Designing a minibinder against an actinomycete prolyl isomerase

The target is a peptidyl-prolyl cis-trans isomerase from Actinomycetes, an enzyme that speeds rotation about the peptide bond preceding proline. Its site for the binder consists mostly of loops.

Target sequence: MATSGTVTFTLAMTGGDVTITGDRAKTPCTLNSFESLAEQKYFDGTKCHRLADSGMFMVQCGDPTGTGRGGPGYQFADELTGTETYPAGTVAMANSGPDTNGSQFFIVYGDTSLAPNYTVFGTVDAASLKVIEKMASEGHDDSWGDGTGKPKNAFEIKSVSSPRP

Starting minibinder, 69 residues: MEVREAYVEFKGKLYKALYTVDPKKDYKIYDVWVYDEDGEYLFMFAAIIYNDGRIVIATGSKNIKIIFN

Predicted starting complex, target first:
């Protein structure tokens, strides 16, 4: 499929819609995988399973098992320039080391210190950030023990749609 | 970025970990991926290493200690 053009995904979530906009020229393989998983309804019924709300400000989603270890049965290479930063509004792939992208992704909603090891495949607008901030506002249960945990107000991805341009 | 090996002590257990460094950058933020005894990924975190050698976990967690090789 395409290696150019803008793609938009609307995640219908418990607390409202989150719209991710990506540029196929920057991360064609990542966007192709995300689009394929969305078409397969892979994300439908999944909850965001990990929230960081101190020192790092992001919510991690896209794991049907909810354990942080789930994925789609394949992995693919990073699409990095080496200059990535992670300001509020950034959507990036979670991974388990170099070149281990699966289905899990995170949305940054505040200043977050990370090295440039996570493929940035999209951004969300201000309205979408308010939805993410609503999920984050009640904190997490510290269930991971590392200063992160399941969101106390976890949102479910009910569906993912991608209107044709 | 350069991938290196380390160990992470977490909840009283020792885990294998990978981290990245960029010695050409002025800031000292390190991404660390932690794996269980079966080699399965558990979680990642960022660490800030100050010039005096202090290590701070970005989330503020005091349950994580990095042991460099």
């Amino acid at each position: 499929m395409a290696t150019s053009g803008t793609v938009t995904f609307t995640l219908a979530m418990t607390g409202g819609d989150v719209t991710i906009t990506g540029d196929r020229a920057k991360t064609p393989c990542t966007l192709n995988s995300f689009e394929s998983l969305a078409e397969q309804k892979y994300f439908d019924g999944t909850k965001c399973h990990r929230l960081a709300d101190s020192g790092m400000f992001m919510v991690q989603c896209g794991d049907p098992t909810g354990t942080g270890r789930g994925g789609p049965g394949y992995q693919f290479a990073d699409e990095l320039t080496g200059t990535e930063t992670y300001p509020a509004g950034t959507v990036a792939m979670a991974n388990s080391g170099p070149d281990t992208n699966g289905s899990q992704f995170f949305i940054v909603y505040g200043d977050t210190s990370l090295a440039p090891n996570y493929t940035v495949f999209g951004t969300v607008d201000a309205a979408s950030l308010k939805v993410i901030e609503k999920m984050a506002s009640e904190g997490h249960d510290d269930s991971w023990g590392d200063g992160t945990g399941k969101p106390k107000n976890a949102f479910e991805i009910k569906s993912v749609s991608s209107p044709r341009p | 970025m350069e991938v290196r090996e380390a160990y992470v002590e977490f909840k009283g257990k020792l885990y294998k970990a990978l981290y990245t460094v960029d010695p050409k950058k002025d800031y000292k933020i390190y991404d660390v991926w932690v794996y269980d005894e079966d080699g399965e990924y558990l979680f990642m975190f960022a660490a800030i290493i100050y010039n005096d050698g202090r290590i701070v976990i970005a989330t503020g967690s005091k349950n994580i200690k990095i042991i460099f090789n």

All structures and outcomes here are computed, and none comes from a binding experiment.

In the starting model, the binder's third strand lays I29, D31 and W33 against target loops S113 to Y118 and N95 to P98. Binder T59, S61 and N63 meet another target loop, G145 to G147. Each variant is built on the running best, initially this design, and all mutations are in the binder.

The first variant combines K25H and D31Y. K25 has no steady target contact, while D31 hydrogen-bonds to target N117, Y118 and the backbone of A115. The variant is a far poorer predicted binder and is set aside. The model cannot place it reliably, plausibly because tyrosine is too bulky for the polar niche around position 31, though K25H may contribute.

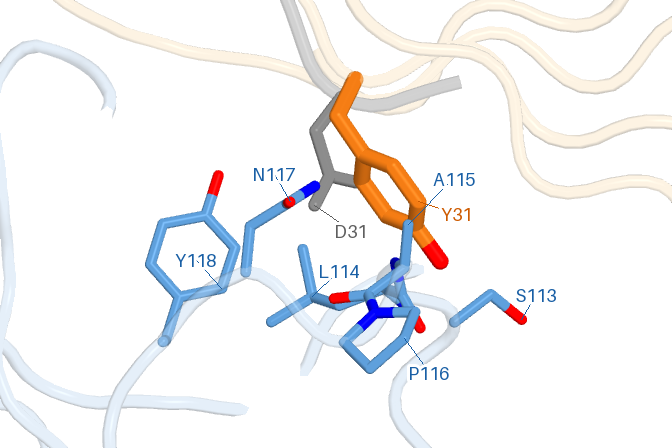
D31Y is overlaid on the earlier pose beside target S113 to Y118, with the old side chain gray, the new one orange and target residues blue. Each close-up shows one of several predicted models, with close polar atoms joined by dashes; a bond that most other predictions lack is treated as absent in the text.

Y27F and I29Y both alter the third strand, where Y27 makes no lasting contact and I29 rests against target S113 and L114. The pair comes out behind in the prediction. F27 reaches target P116, which binder M1 no longer touches, and Y29 hydrogen-bonds to target S113 but leaves L114. The new polar contact may not repay the lost hydrophobic packing.

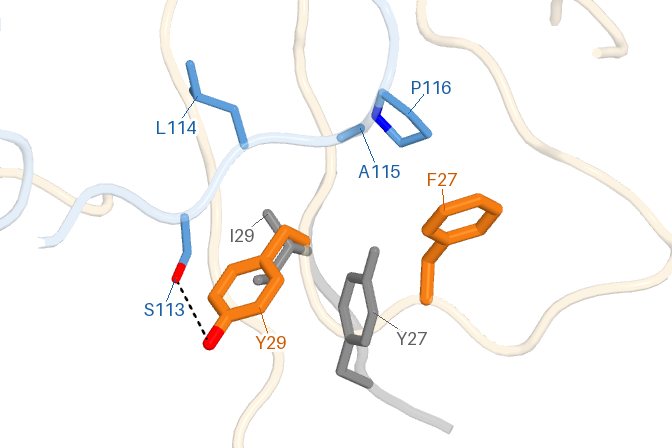
I29Y and Y27F are shown with target S113 to P116.

F10W enlarges a ring lying against target G145 and D146, and D31N removes the charge from the side chain that bonds to target A115, N117 and Y118. The predicted effect is strongly negative. No dependable pose emerges, so contacts cannot show which mutation is responsible.

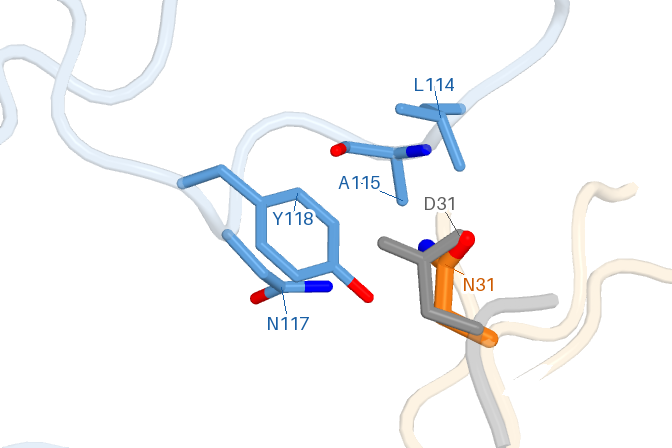
D31N is superimposed on the earlier pose near target L114, A115, N117 and Y118.

L42W and F43Y change neighbors on the fourth strand. L42 only grazes target R69 and W144, as F43 does target D146. This variant ranks lower than the running best. W42 stays at the fringe, while Y43 lies against target W144 and D146, and binder F45 also reaches D146. Elsewhere, binder T20 loses its packing against target N117, and binder D31 its bond to the A115 backbone. Added bulk on one side may ease the binder away from the other.

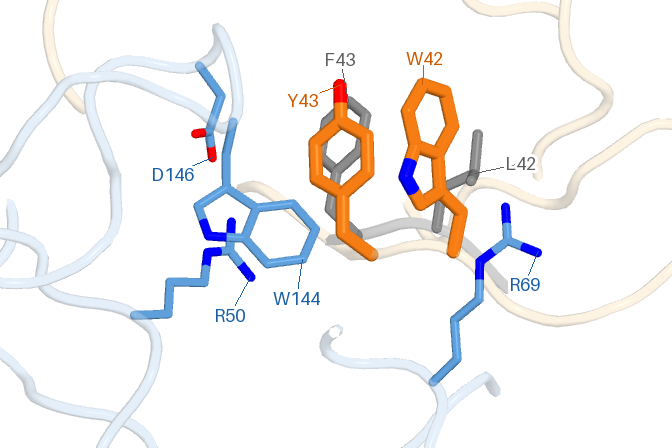
F43Y and L42W appear with target R50, R69, W144 and D146.

The next variant pairs D31N, at the side chain bonding to target A115, N117 and Y118, with K65E, at a sixth-strand position with no steady target contact. It is a better predicted binder, and both mutations enter the running best. N31 keeps the bonds to target N117 and the A115 backbone but loses the one to Y118. Binder D22 now touches target A115 and P116, and binder I29 also reaches A115. A neutral amide may let this loop settle closer, although the charge reversal at 65 could also matter. The result casts suspicion on F10W, the earlier partner of D31N.

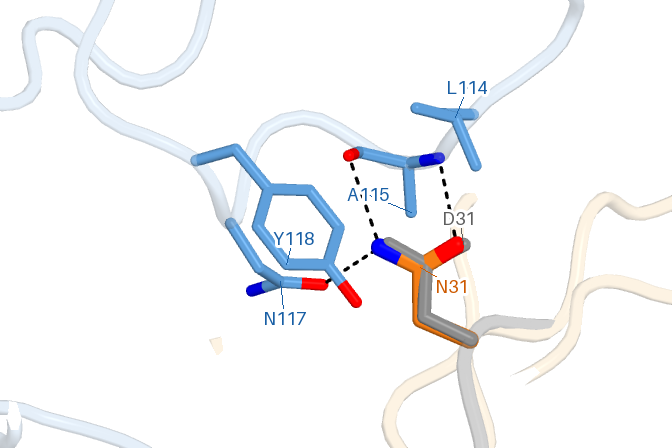
D31N is drawn with target L114, A115, N117 and Y118.

D22F replaces the second-strand aspartate now touching target A115 and P116, and Y27H changes a residue without a stable contact. The variant comes out ahead in the prediction, and both mutations are kept. F22 covers the same two target residues, while H27 makes no lasting contact. Alanine and proline offer a nonpolar surface that probably suits a phenyl ring better than a carboxylate, though neither mutation is tested alone.

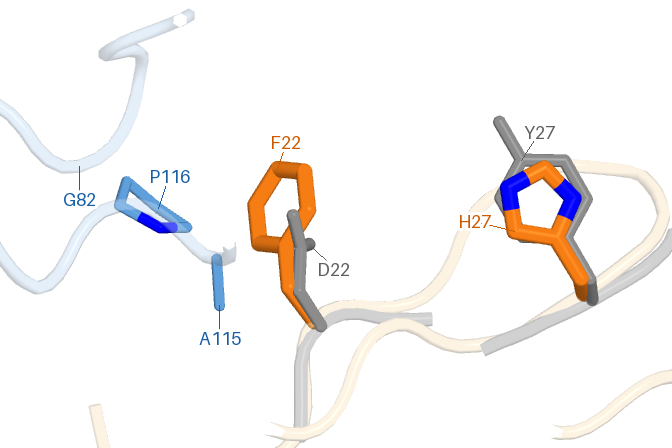
D22F and Y27H are shown near target G82, A115 and P116.

M1Q alters the binder's first residue, which rests on target P116, and A46L enlarges a fourth-strand residue that just brushes target M56, S113 and L114. By the model, this variant is much less likely to bind. Q1 hydrogen-bonds to target N117, L46 presses against all three of its neighbors, and binder W33 gains target P98, but binder T59 loses target M56. Leucine may crowd a tight space, or the methionine's nonpolar contact may be missed.

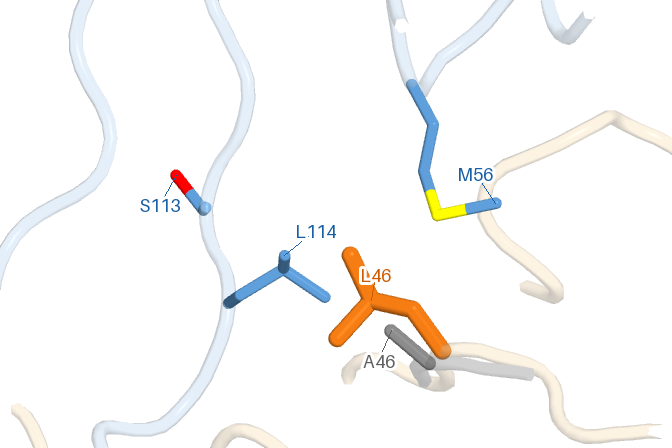
A46L is seen beside target M56, S113 and L114.

N31L, made alone, swaps the amide that bonds to target A115 and N117 for a hydrocarbon of similar size. It ranks far lower. The binder adopts a different pose, with L31 against target P28 and N32. Since a leucine side chain cannot form hydrogen bonds, the likely lesson is that those at position 31 help hold the binder on its site.

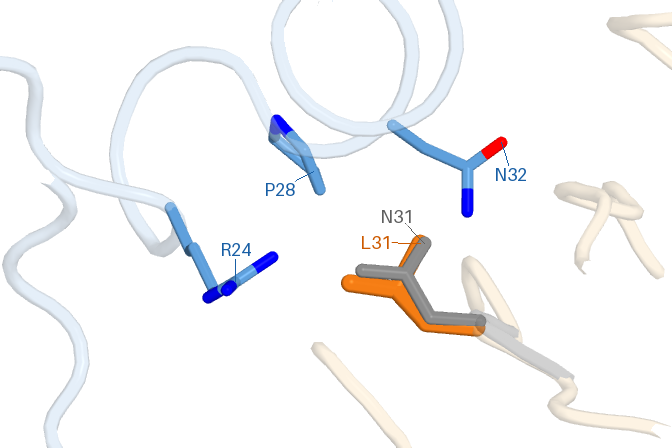
N31L is shown near target R24, P28 and N32, with the old binder laid onto the new pose.

S61N and N63D lie in one binder loop, where S61 touches target D146 and N63 bonds to the backbone of target G145. The result is a much poorer predicted binder. N61 takes up a bond to G145 and still touches D146, but D63 has no steady contact. Aspartate lacks asparagine's hydrogen-bond donor, and its charge may be repelled by target D146.

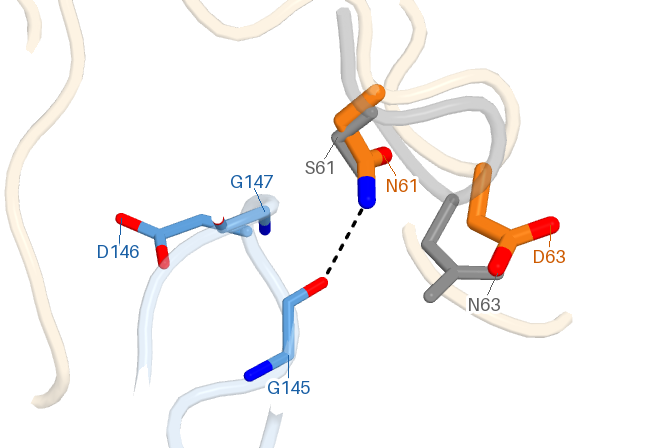
S61N and N63D are drawn with target G145 to G147.

E40Q and T59W come next. In the running best, loop residue E40 forms a salt bridge with target R69, while T59 sits against target M56 and G147 and bonds to the D146 backbone. The predicted effect is sharply negative, and the model finds no trustworthy placement. Tryptophan is probably too large for the threonine's space, though the lost charge at 40 may add to the cost.

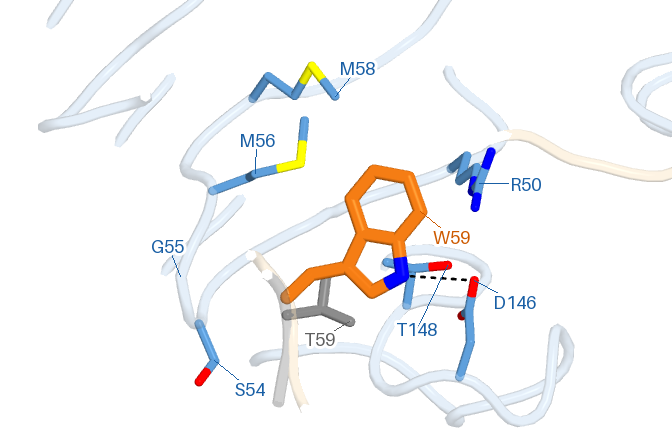
T59W appears among target R50, S54, G55, M56, M58, D146 and T148.

V3R puts a long, charged side chain where a loop valine meets target P98, and E40D shortens the acid paired with target R69. This variant falls far behind in the prediction. R3 still touches P98, but D40 loses the salt bridge. Aspartate may be too short to reach, and arginine may be poorly suited to lying against proline; the two effects cannot be separated.

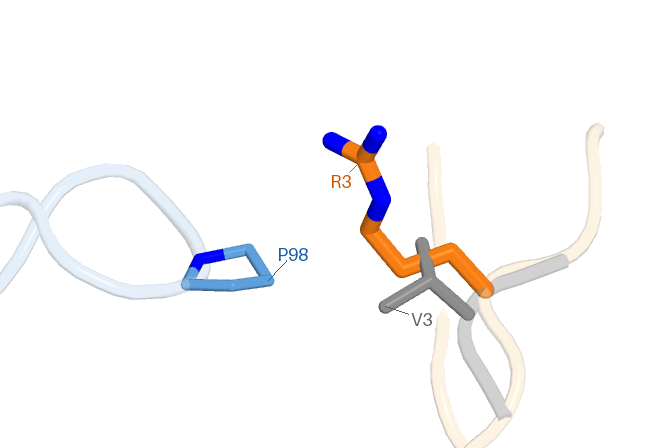
V3R is shown next to target P98.

T20H and W33T change two strand residues that both touch target N117. T20 hydrogen-bonds to it, while W33 also lies along target N95 to G97 and bonds to N95. The model judges the variant far less likely to bind and gives it no reliable pose. Threonine probably cannot replace the broad indole surface, and histidine may disturb the bond to N117.

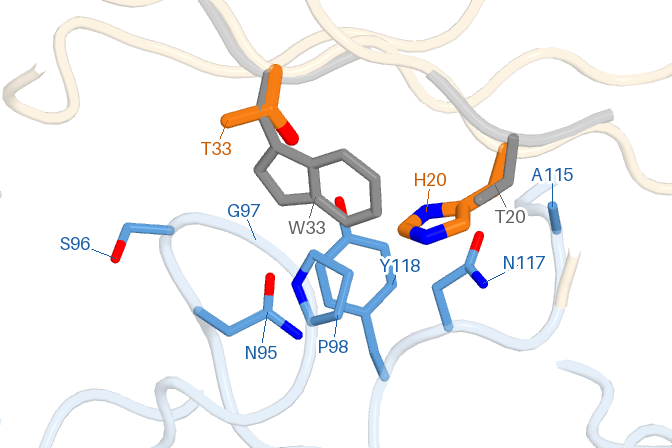
W33T and T20H are overlaid on the earlier pose with target N95 to P98, A115, N117 and Y118.

V32F changes a third-strand residue with no steady target contact. It ranks higher and joins the running best. F32 makes no lasting contact either, but target P98 now meets binder W33 instead of binder V3. Side chains alternate faces along a strand, so phenylalanine may act through the binder's own packing and adjust how its neighbors are presented. The contacts alone do not settle this.

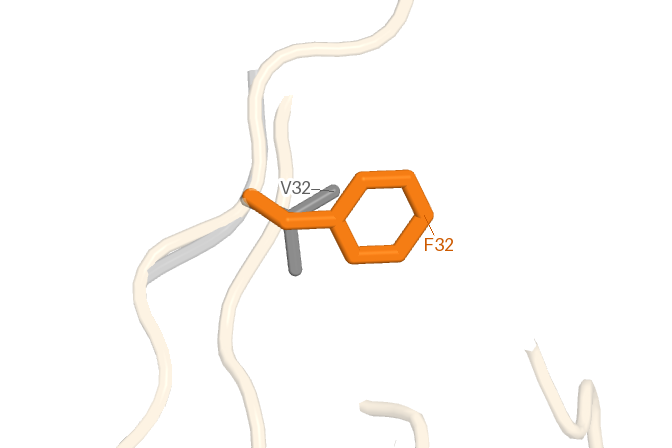
V32F is shown with no target residue near enough to draw.

K11R exchanges one basic residue for another in a loop that skims target G145. The prediction is essentially unchanged, and K11 stays. R11 lightly brushes target D142 to G145, and binder S61 gains a bond to the G145 backbone. These additions at the rim apparently count for little.

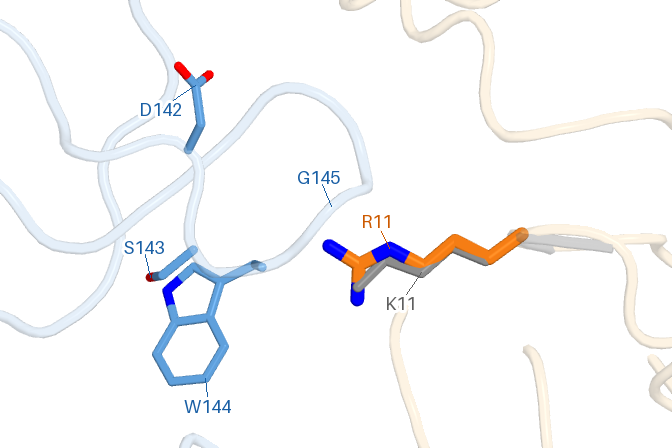
K11R is drawn beside target D142 to G145.

I29V trims the side chain lying on target S113 to A115, and T59V removes the hydroxyl from the residue that touches target M56 and G147 and bonds to the D146 backbone. Together they give a far poorer predicted binder. V29 loses S113, V59 merely rests on D146 without the bond, and binder W33 leaves target P98. Both mutations shed contacts, so either may be responsible.

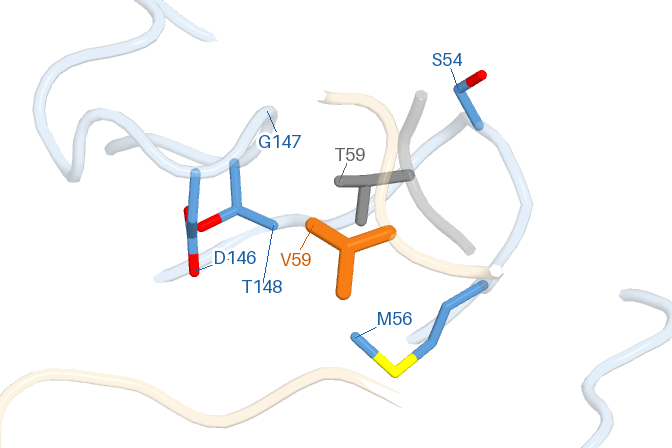
T59V appears with target S54, M56 and D146 to T148.

V3T alters a residue that now only grazes target P98, and E40I replaces the partner of target R69. The variant ranks about level with the running best and is not adopted. T3 takes over P98 from binder W33, and I40 has no steady contact. The salt bridge thus seems dispensable, unless T3 compensates, which points toward T59W and V3R as the likelier causes in the earlier variants that changed position 40.

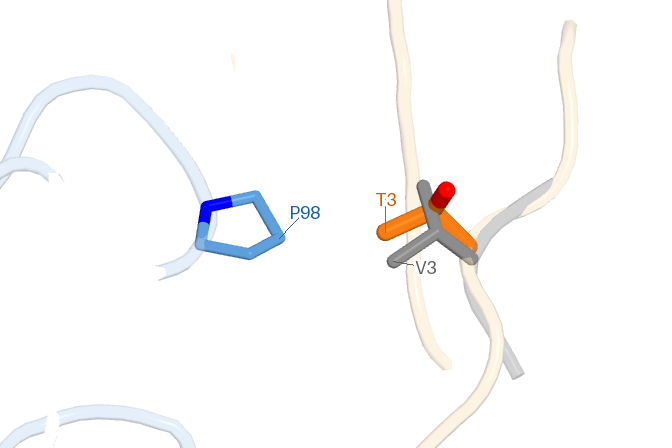
V3T is seen with target P98.

The best design overall carries D22F, Y27H, D31N, V32F and K65E. It ranks far higher than the starting design, and its interface is predicted with confidence.

Final sequence: MEVREAYVEFKGKLYKALYTVFPKKDHKIYNFWVYDEDGEYLFMFAAIIYNDGRIVIATGSKNIEIIFN

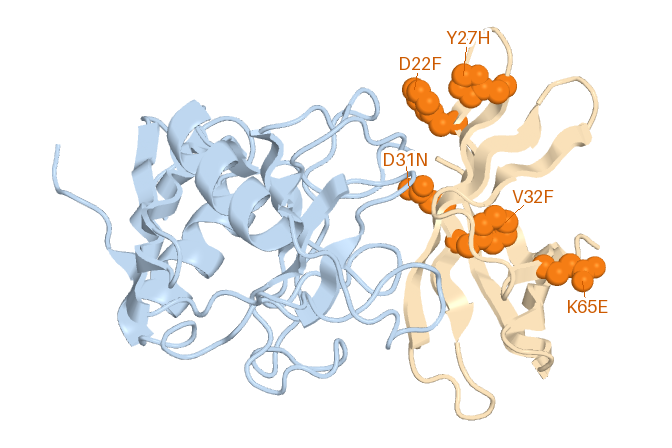
The whole final complex is shown with the target pale blue, the binder pale orange and the side chains that differ from the start as orange spheres.

The predictions favor a binder that meets the target's S113 to Y118 loop with a compact polar center and nonpolar surroundings. Binder N31 and T20 supply the hydrogen bonds, while I29, F22 and M1 cover target S113 to P116. Beside them, binder W33 provides a broad aromatic face for target N95 to P98, with phenylalanine favored at neighboring position 32. At the target's G145 to G147 loop, the preferred binder residues are small, neutral and polar, as in T59, S61 and N63, flanked by F10. Binder positions 11 and 40 appear more tolerant. The predictions argue against leucine at 31 and, less certainly because the mutations came in pairs, against larger side chains at 10, 29, 31, 46 and 59, a small one at 33, valine at 29 or 59, arginine at 3 and an acid at 63.